# Editing a nanobody against an anti-anti-sigma factor

The target is an anti-anti-sigma factor from Nonomuraea, possibly a single domain of it: MTSYGDSPASTPEPGSCEYVVAVLYLDDHLRITYTPRPSSAAVRLIGELDAANHRAAADTLRRAGRDDDPLVIDCEHLDFVDVAGLRMLIDLCRDGRARIANPPAQLLRLLHLVGLALP

The starting binder is a nanobody, numbered sequentially: QLQLVESGGGLVQAGGSMRLSCAASGSISNSVMGWHRQAPGKQRELVAAILDDIPYSDDSVKGRFTISRDNTKNTVYLQMNSLKVEDTAVYYCARLSLSLRSAYIYWGQGTQVTVSS

In silico complex, binder last:
């Protein structure tokens, strides 16, 4: 522990992990994290994308996106998505702003229903 | 528990039109609704689905079938035009789960559509 520990209210020191995870959005139901490693998804959706948070999540994803590279959205740990959230994800993918990685089987079925091909 | 009840099926001549209705016992807002069909000896297949206000149709019925819904009546519709004998099937209303940890599809009881030449 370094001298930085002079009563900071901030983030705990990372464990022995090989990468740093930044939290871009957090509420009781949803966490959006950023993983800077090139071999990993750019952001990860964890938990539930619901009626209370889908607008904030959309704003977070738009700010995380870059104009020249599609955002990779890892959905492996996404447990629920409301209709507006699903529509937002579809629109981002069709606009070329994002692509979905590791969709759970039900998400893949929903995306395939609307004709969205995944890489 | 959600219940889905289809109506509007029956006998129709080829080239004709028919509208199916699906009444839900609860709110269908914030849900993905669909119509599937099963012809004799065939597997049940998706016909159309609606996400919010955006309809999607299988290629086999595109341009002929239109899905719509009225959230104030908790009802989903399938307008079927230019019907062909091969459209003969039992048509099922469905609600697809938005829980991504399970693959639930809630099915109605089905309504028979018979297209005669």
């Amino acid at each position: 522990m370094t001298s930085y520990g002079d009563s900071p209210a901030s983030t705990p020191e990372p464990g022995s992990c090989e990468y740093v995870v930044a939290v871009l959005y957090l509420d009781d139901h949803l966490r959006i994290t950023y993983t800077p490693r090139p071999s990993s998804a750019a952001v990860r959706l964890i938990g539930e994308l619901d009626a209370a948070n889908h607008r904030a999540a959309a704003d977070t994803l738009r700010r995380a996106g870059r104009d020249d590279d599609p955002l990779v959205i890892d959905c492996e740990h996404l447990d629920f998505v409301d209709v507006a959230g699903l529509r937002m994800l579809i629109d981002l993918c069709r606009d070329g702003r994002a692509r979905i990685a590791n969709p759970p089987a039900q998400l893949l079925r929903l995306l395939h229903l609307v004709g969205l091909a995944l890489p | 528990q959600l219940q889905l009840v289809e109506s509007g099926g029956g006998l129709v001549q080829a080239g004709g039109s028919m509208r199916l209705s699906c009444a839900a016992s609860g709110s269908i807002s914030n849900s993905v609704m669909g119509w599937h069909r099963q012809a004799p000896g065939k597997q049940r297949e998706l016909v159309a689905a609606i996400l919010d206000d955006i309809p999607y149709s299988d290629d086999s019925v595109k341009g002929r079938f239109t899905i719509s819904r009225d959230n104030t009546k908790n009802t989903v519709y399938l307008q079927m035009n230019s019907l062909k004998v091969e459209d003969t099937a039992v048509y099922y209303c469905a609600r697809l789960s938005l829980s991504l940890r399970s693959a639930y599809i809630y099915w109605g009881q089905g309504t028979q559509v018979t297209v005669s030449s």

The site combines a target loop, Leu78 to Asp82, with two helical stretches, one carrying Val83, Leu86 and Arg87, the other running from Gln106 to Val114. The nanobody's CDR3 lies along the loop and reaches the second helix, while CDR2 touches both helices.

All structures and binding changes here are computed predictions, not measurements. Each round edits the best design so far, called the parent.

## Round 1: L100Y

Binder Leu100, in CDR3, nestles among target residues 78 to 81, Pro104, Gln106 and Leu107, with a backbone hydrogen bond to Asp79. Does binding survive L100Y intact?

Result: No, predicted binding weakens sharply. No reliable pose emerges, perhaps because the ring is too bulky here.

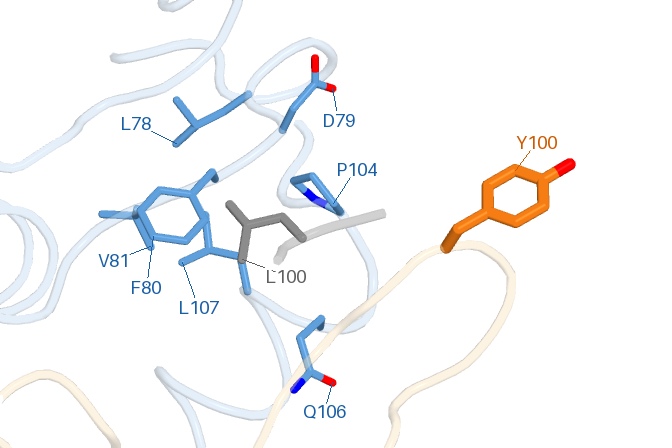
L100Y overlaid on the parent's pose, with the old side chain gray, the new one orange and target residues, including Phe80 and Leu107, blue. Only one of the repeated predictions is pictured each time, with dashes for its possible hydrogen bonds; the description keeps to bonds found in a majority of the models.

## Round 2: L100T

L100T puts a small, polar threonine in the same niche. Does it reduce the binder's hold?

Result: Yes, the modelled hold is reduced, and the pose is uncertain. Threonine branches right beside the backbone, which may disturb the pairing with target Asp79.

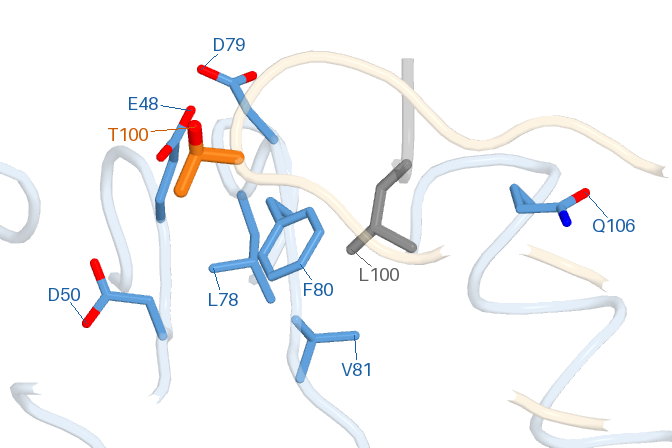
L100T overlaid on the parent's pose, near target Leu78, Asp79 and Val81.

## Round 3: R101L

Binder Arg101, next along CDR3, rests against target Asp79. Does R101L give better affinity than the parent has?

Result: No, predicted affinity is far poorer, with no dependable pose. A positive side chain probably suits this acidic neighbor better than a greasy one.

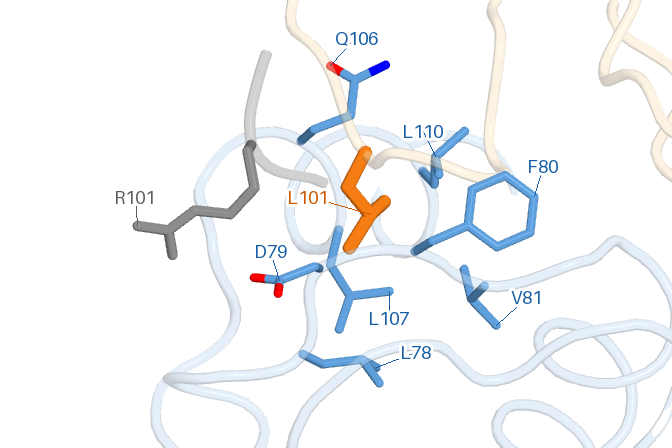
R101L overlaid on the parent's pose, near target Asp79 and Phe80.

## Round 4: D52I

Binder Asp52, in CDR2, touches target Val83 and forms a salt bridge with target Arg87. Does D52I weaken or strengthen the grip?

Result: It weakens the predicted grip and leaves the pose unresolved. Isoleucine cannot complement arginine's charge, a plausible cause.

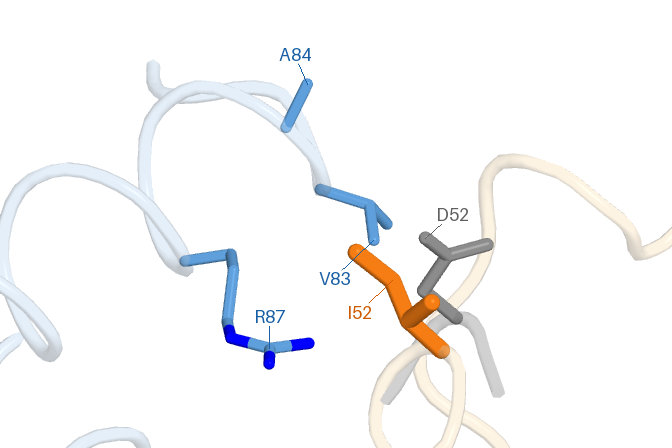
D52I beside target Val83, Ala84 and Arg87.

## Round 5: L100I

L100I replaces the leucine lying against the target loop with its isomer. Does binding come through intact?

Result: No, computed binding is much weaker, without a trustworthy pose. Size and greasiness are preserved, so the branch at the beta carbon is the likely trouble.

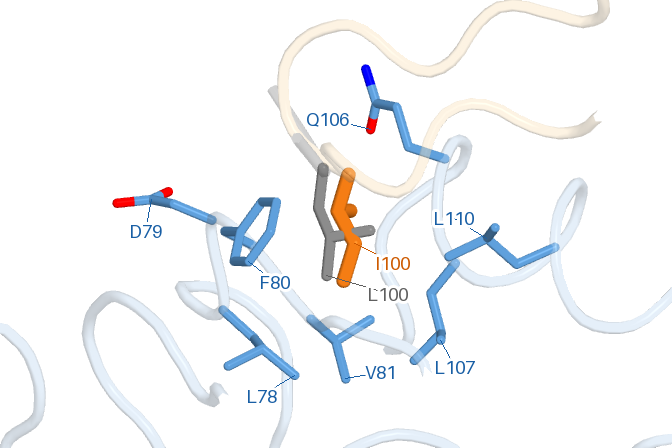
L100I among target Asp79, Val81, Leu107 and Leu110.

## Round 6: L100V

L100V shortens that same leucine, between the target's loop and helix, to valine. Does it loosen the hold?

Result: Yes, the predicted hold is greatly reduced, and the pose is again uncertain. Valine shares beta branching with threonine and isoleucine, which points to shape.

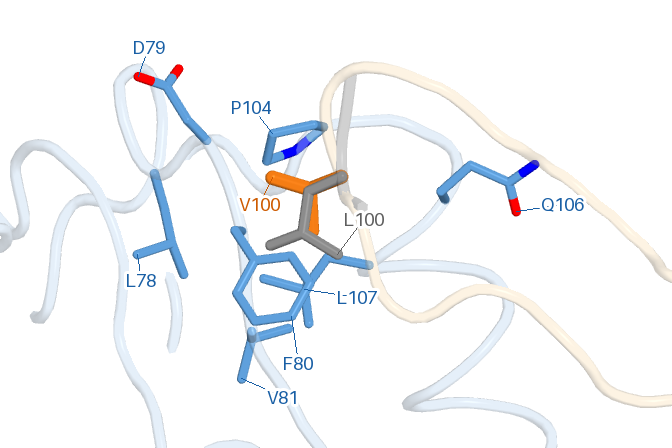
L100V among target Asp79, Val81, Pro104 and Leu107.

## Round 7: A103P

Binder Ala103, in CDR3, only grazes target Gln106 and Arg109. Does A103P improve on the parent's affinity?

Result: Yes, predicted affinity is far better, and this becomes the parent. Proline settles against target Gln106, and binder Arg101 gains a backbone hydrogen bond with target Asp79. Binder Tyr56 moves from target Val114 to Leu113, and binder Asn30 loses its bond to target Val83. Proline's ring restricts the backbone and may hold CDR3 in a suitable shape.

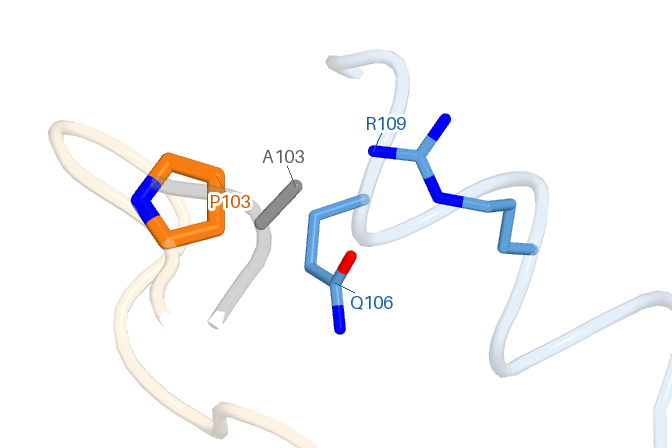
A103P beside target Gln106 and Arg109.

## Round 8: I105D

Binder Ile105, late in CDR3, makes no lasting target contact. Does I105D weaken or strengthen the grip?

Result: It strengthens the modelled grip and is carried forward. Aspartate hydrogen-bonds to target Gln106 and forms a salt bridge with target Arg109, while binder Tyr56 regains target Val114. The gain probably comes from giving this polar patch a partner.

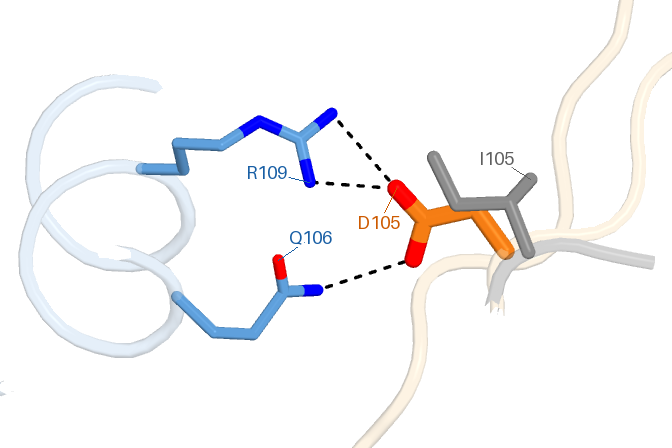
I105D beside target Gln106 and Arg109.

## Round 9: P103D

Binder Pro103 sits against target Gln106. Does binding survive P103D intact?

Result: No, predicted binding weakens. Aspartate only brushes target Gln106 and Arg109, and binder Arg101 loses its backbone bond to target Asp79. A negative charge here apparently cannot replace proline's rigidity.

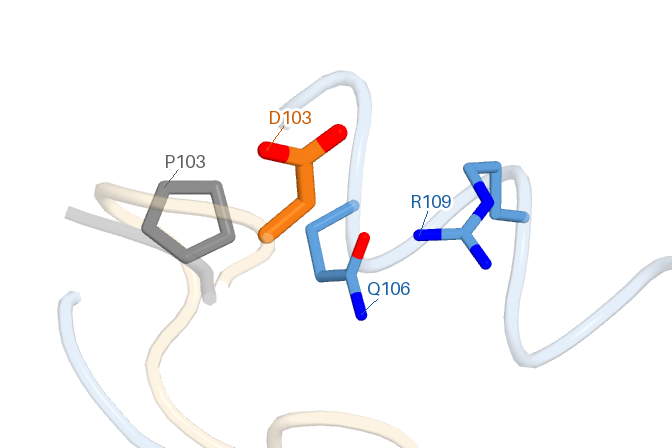
P103D beside target Gln106 and Arg109.

## Round 10: S57Y

Binder Ser57, in CDR2, has no consistent contact with the target. Does S57Y reduce the hold?

Result: No, the computed hold is essentially unaffected, and the parent stays. Tyrosine finds no partner either, presumably being too far away.

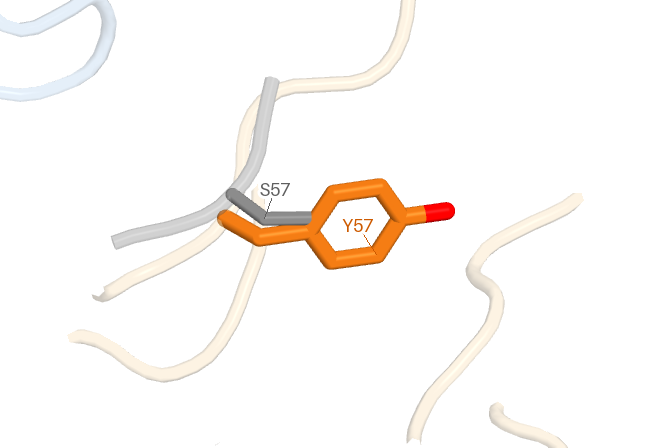
S57Y, with no target residue near enough to draw.

## Round 11: P103N

P103N swaps the proline touching target Gln106 for a neutral amide. Does it give better affinity?

Result: No, predicted affinity is poorer. Asparagine keeps that contact, but binder Arg101 again loses its backbone bond, and binder Ala49 and Asp52 slip off target Leu113 and Val83, respectively. This suggests that proline contributes loop shape as well as contact.

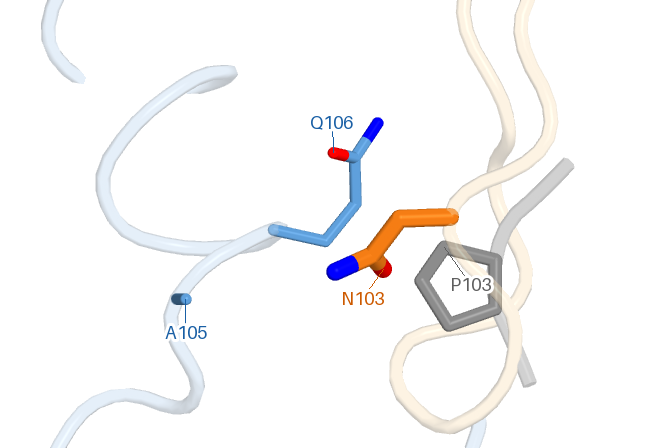
P103N beside target Ala105 and Gln106.

## Round 12: S97Y

Binder Ser97, in CDR3, hydrogen-bonds through its backbone to target Gln106. Does S97Y loosen or tighten the grip?

Result: It greatly loosens the predicted grip. Tyrosine lies against target Phe80 instead, the pose shifts, and binder Leu98 loses its backbone bond to target Val81. Despite new contacts elsewhere, the ring seems to push CDR3 out of alignment.

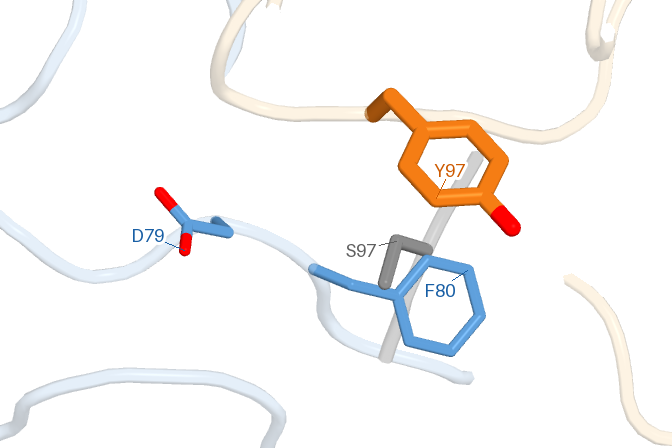
S97Y near target Asp79 and Phe80, with the parent overlaid on the new pose.

## Round 13: S99Y

Binder Ser99, in CDR3, skims target Asp79, Phe80 and Gln106. Does binding withstand S99Y?

Result: Yes, modelled binding is about the same, and the parent stays. Tyrosine leans on target Phe80, while binder Arg101 loses its contacts with target Asp79. Gain and loss may cancel.

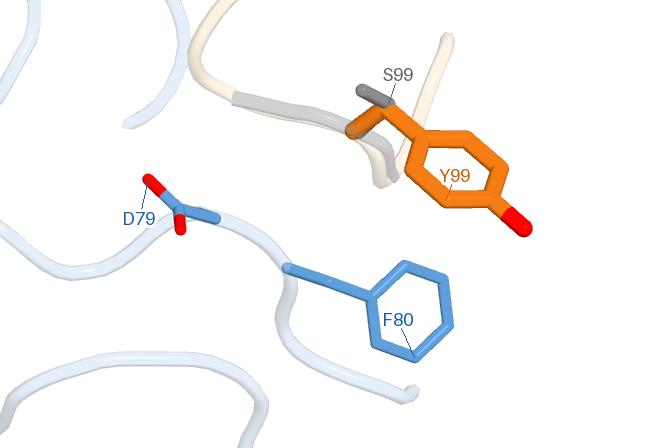
S99Y beside target Asp79 and Phe80.

## Round 14: L100W

L100W puts the largest side chain into leucine's niche by target Val81 and Leu107. Does it reduce the hold?

Result: Yes, the predicted hold drops steeply. Tryptophan keeps most of leucine's contacts but misses target Phe80. Binder Ala49 and Leu96 leave target Leu113, and binder Arg101 loses its backbone bond. Accommodating the ring probably strains the wider interface.

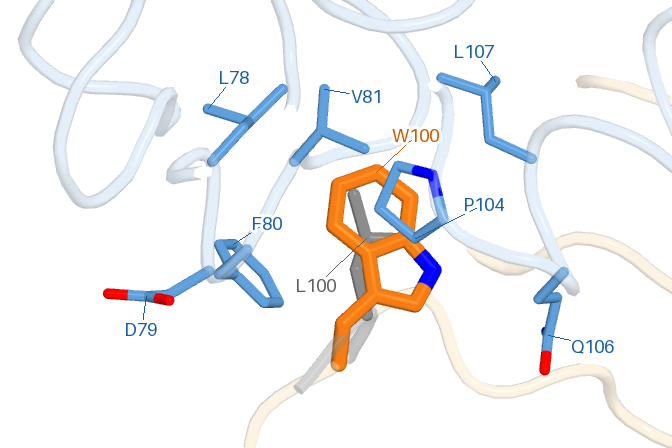
L100W among target Leu78, Val81, Pro104 and Leu107.

## Round 15: L100A

L100A trims the same well-surrounded leucine to a methyl group. Does it beat the parent's affinity?

Result: No, computed affinity is about equal, so leucine stays. Alanine touches only target Asp79, keeping the backbone bond, while binder Leu96 and Ser97 pick up target Arg109. Backbone pairing may matter more than filling the niche, although the beta-branched edits were made on an earlier parent.

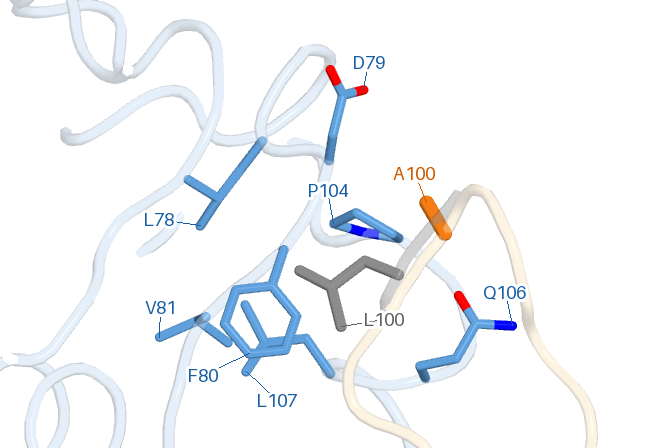
L100A among target Asp79, Phe80, Val81 and Leu107.

## Round 16: S97T

S97T adds a methyl group to the serine whose backbone bonds to target Gln106. Does it weaken or strengthen the grip?

Result: It weakens the predicted grip. Threonine keeps the bond and presses on Gln106, but binder Asp105 loses its own bond to that residue, and binder Leu96 leaves target Leu113. Even a little extra bulk seems to crowd this spot.

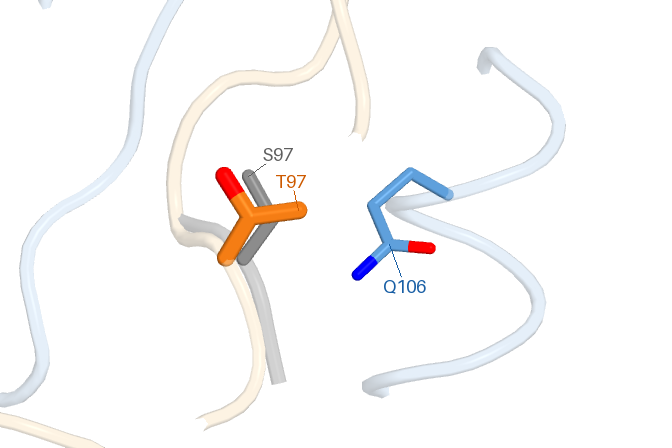
S97T beside target Gln106.

## Round 17: A49V

Binder Ala49, in CDR2, touches target Leu113. Does binding survive A49V intact?

Result: No, it is predicted to weaken. Valine keeps the contact, but binder Leu96 loses target Leu110 and Leu113, and binder Asp52 loses target Val83. The larger side chain may prop the surfaces apart.

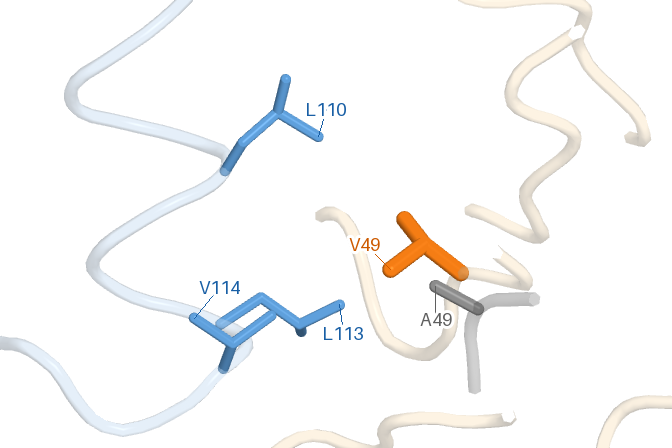
A49V beside target Leu110, Leu113 and Val114.

## Round 18: L96Y

Binder Leu96, early in CDR3, lies against target Leu110 and Leu113. Does L96Y reduce the hold?

Result: No, the modelled hold becomes firmer, and the edit is kept. Tyrosine touches the same leucines, so the contacts alone do not explain the gain. Its broad ring may cover them better.

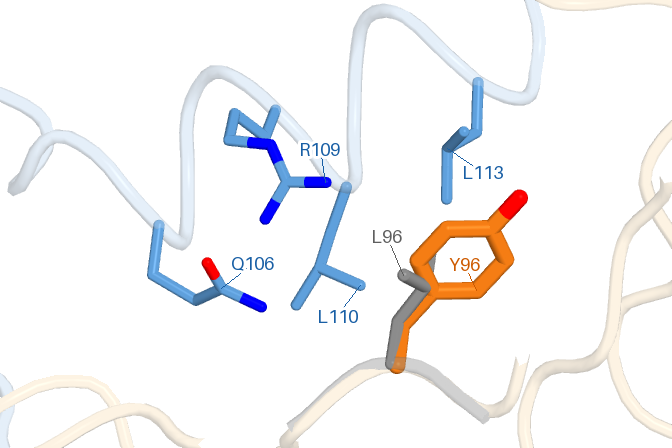
L96Y beside target Gln106, Arg109, Leu110 and Leu113.

## What this target wants

The best design is L96Y/A103P/I105D, predicted to bind far better than the start, with a confidently modelled interface: QLQLVESGGGLVQAGGSMRLSCAASGSISNSVMGWHRQAPGKQRELVAAILDDIPYSDDSVKGRFTISRDNTKNTVYLQMNSLKVEDTAVYYCARYSLSLRSPYDYWGQGTQVTVSS

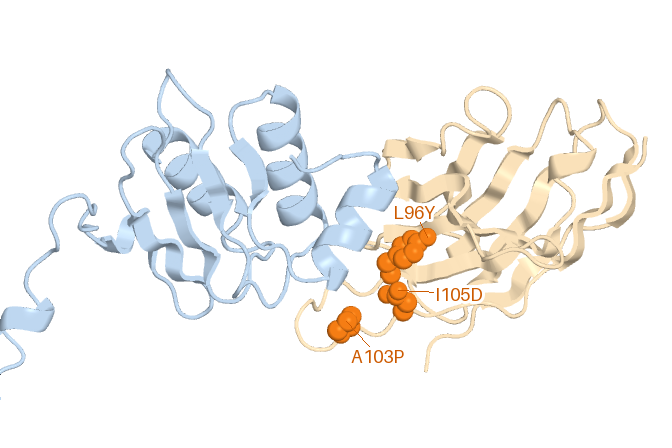
The final complex, with the target pale blue, the binder pale orange and the changed side chains as orange spheres.

Along the target loop, the predictions favor backbone pairing from binder Leu98, Leu100 and Arg101 to target Val81 and Asp79. Binder position 100 takes leucine or alanine, and 101 prefers arginine to leucine.

At target Gln106 and Arg109, they favor a rigid proline at binder position 103 and an acidic aspartate at 105. The hydrophobic patch at target Leu110 and Leu113 suits tyrosine at binder position 96 and a small alanine at 49. Near target Arg87, binder position 52 prefers aspartate to isoleucine, although the final model lacks the original salt bridge.

The binder changes they disfavor are aromatic or beta-branched residues at 100, extra bulk at 49 or 97, greasy replacements for the charges at 52 and 101, and giving up the proline at 103.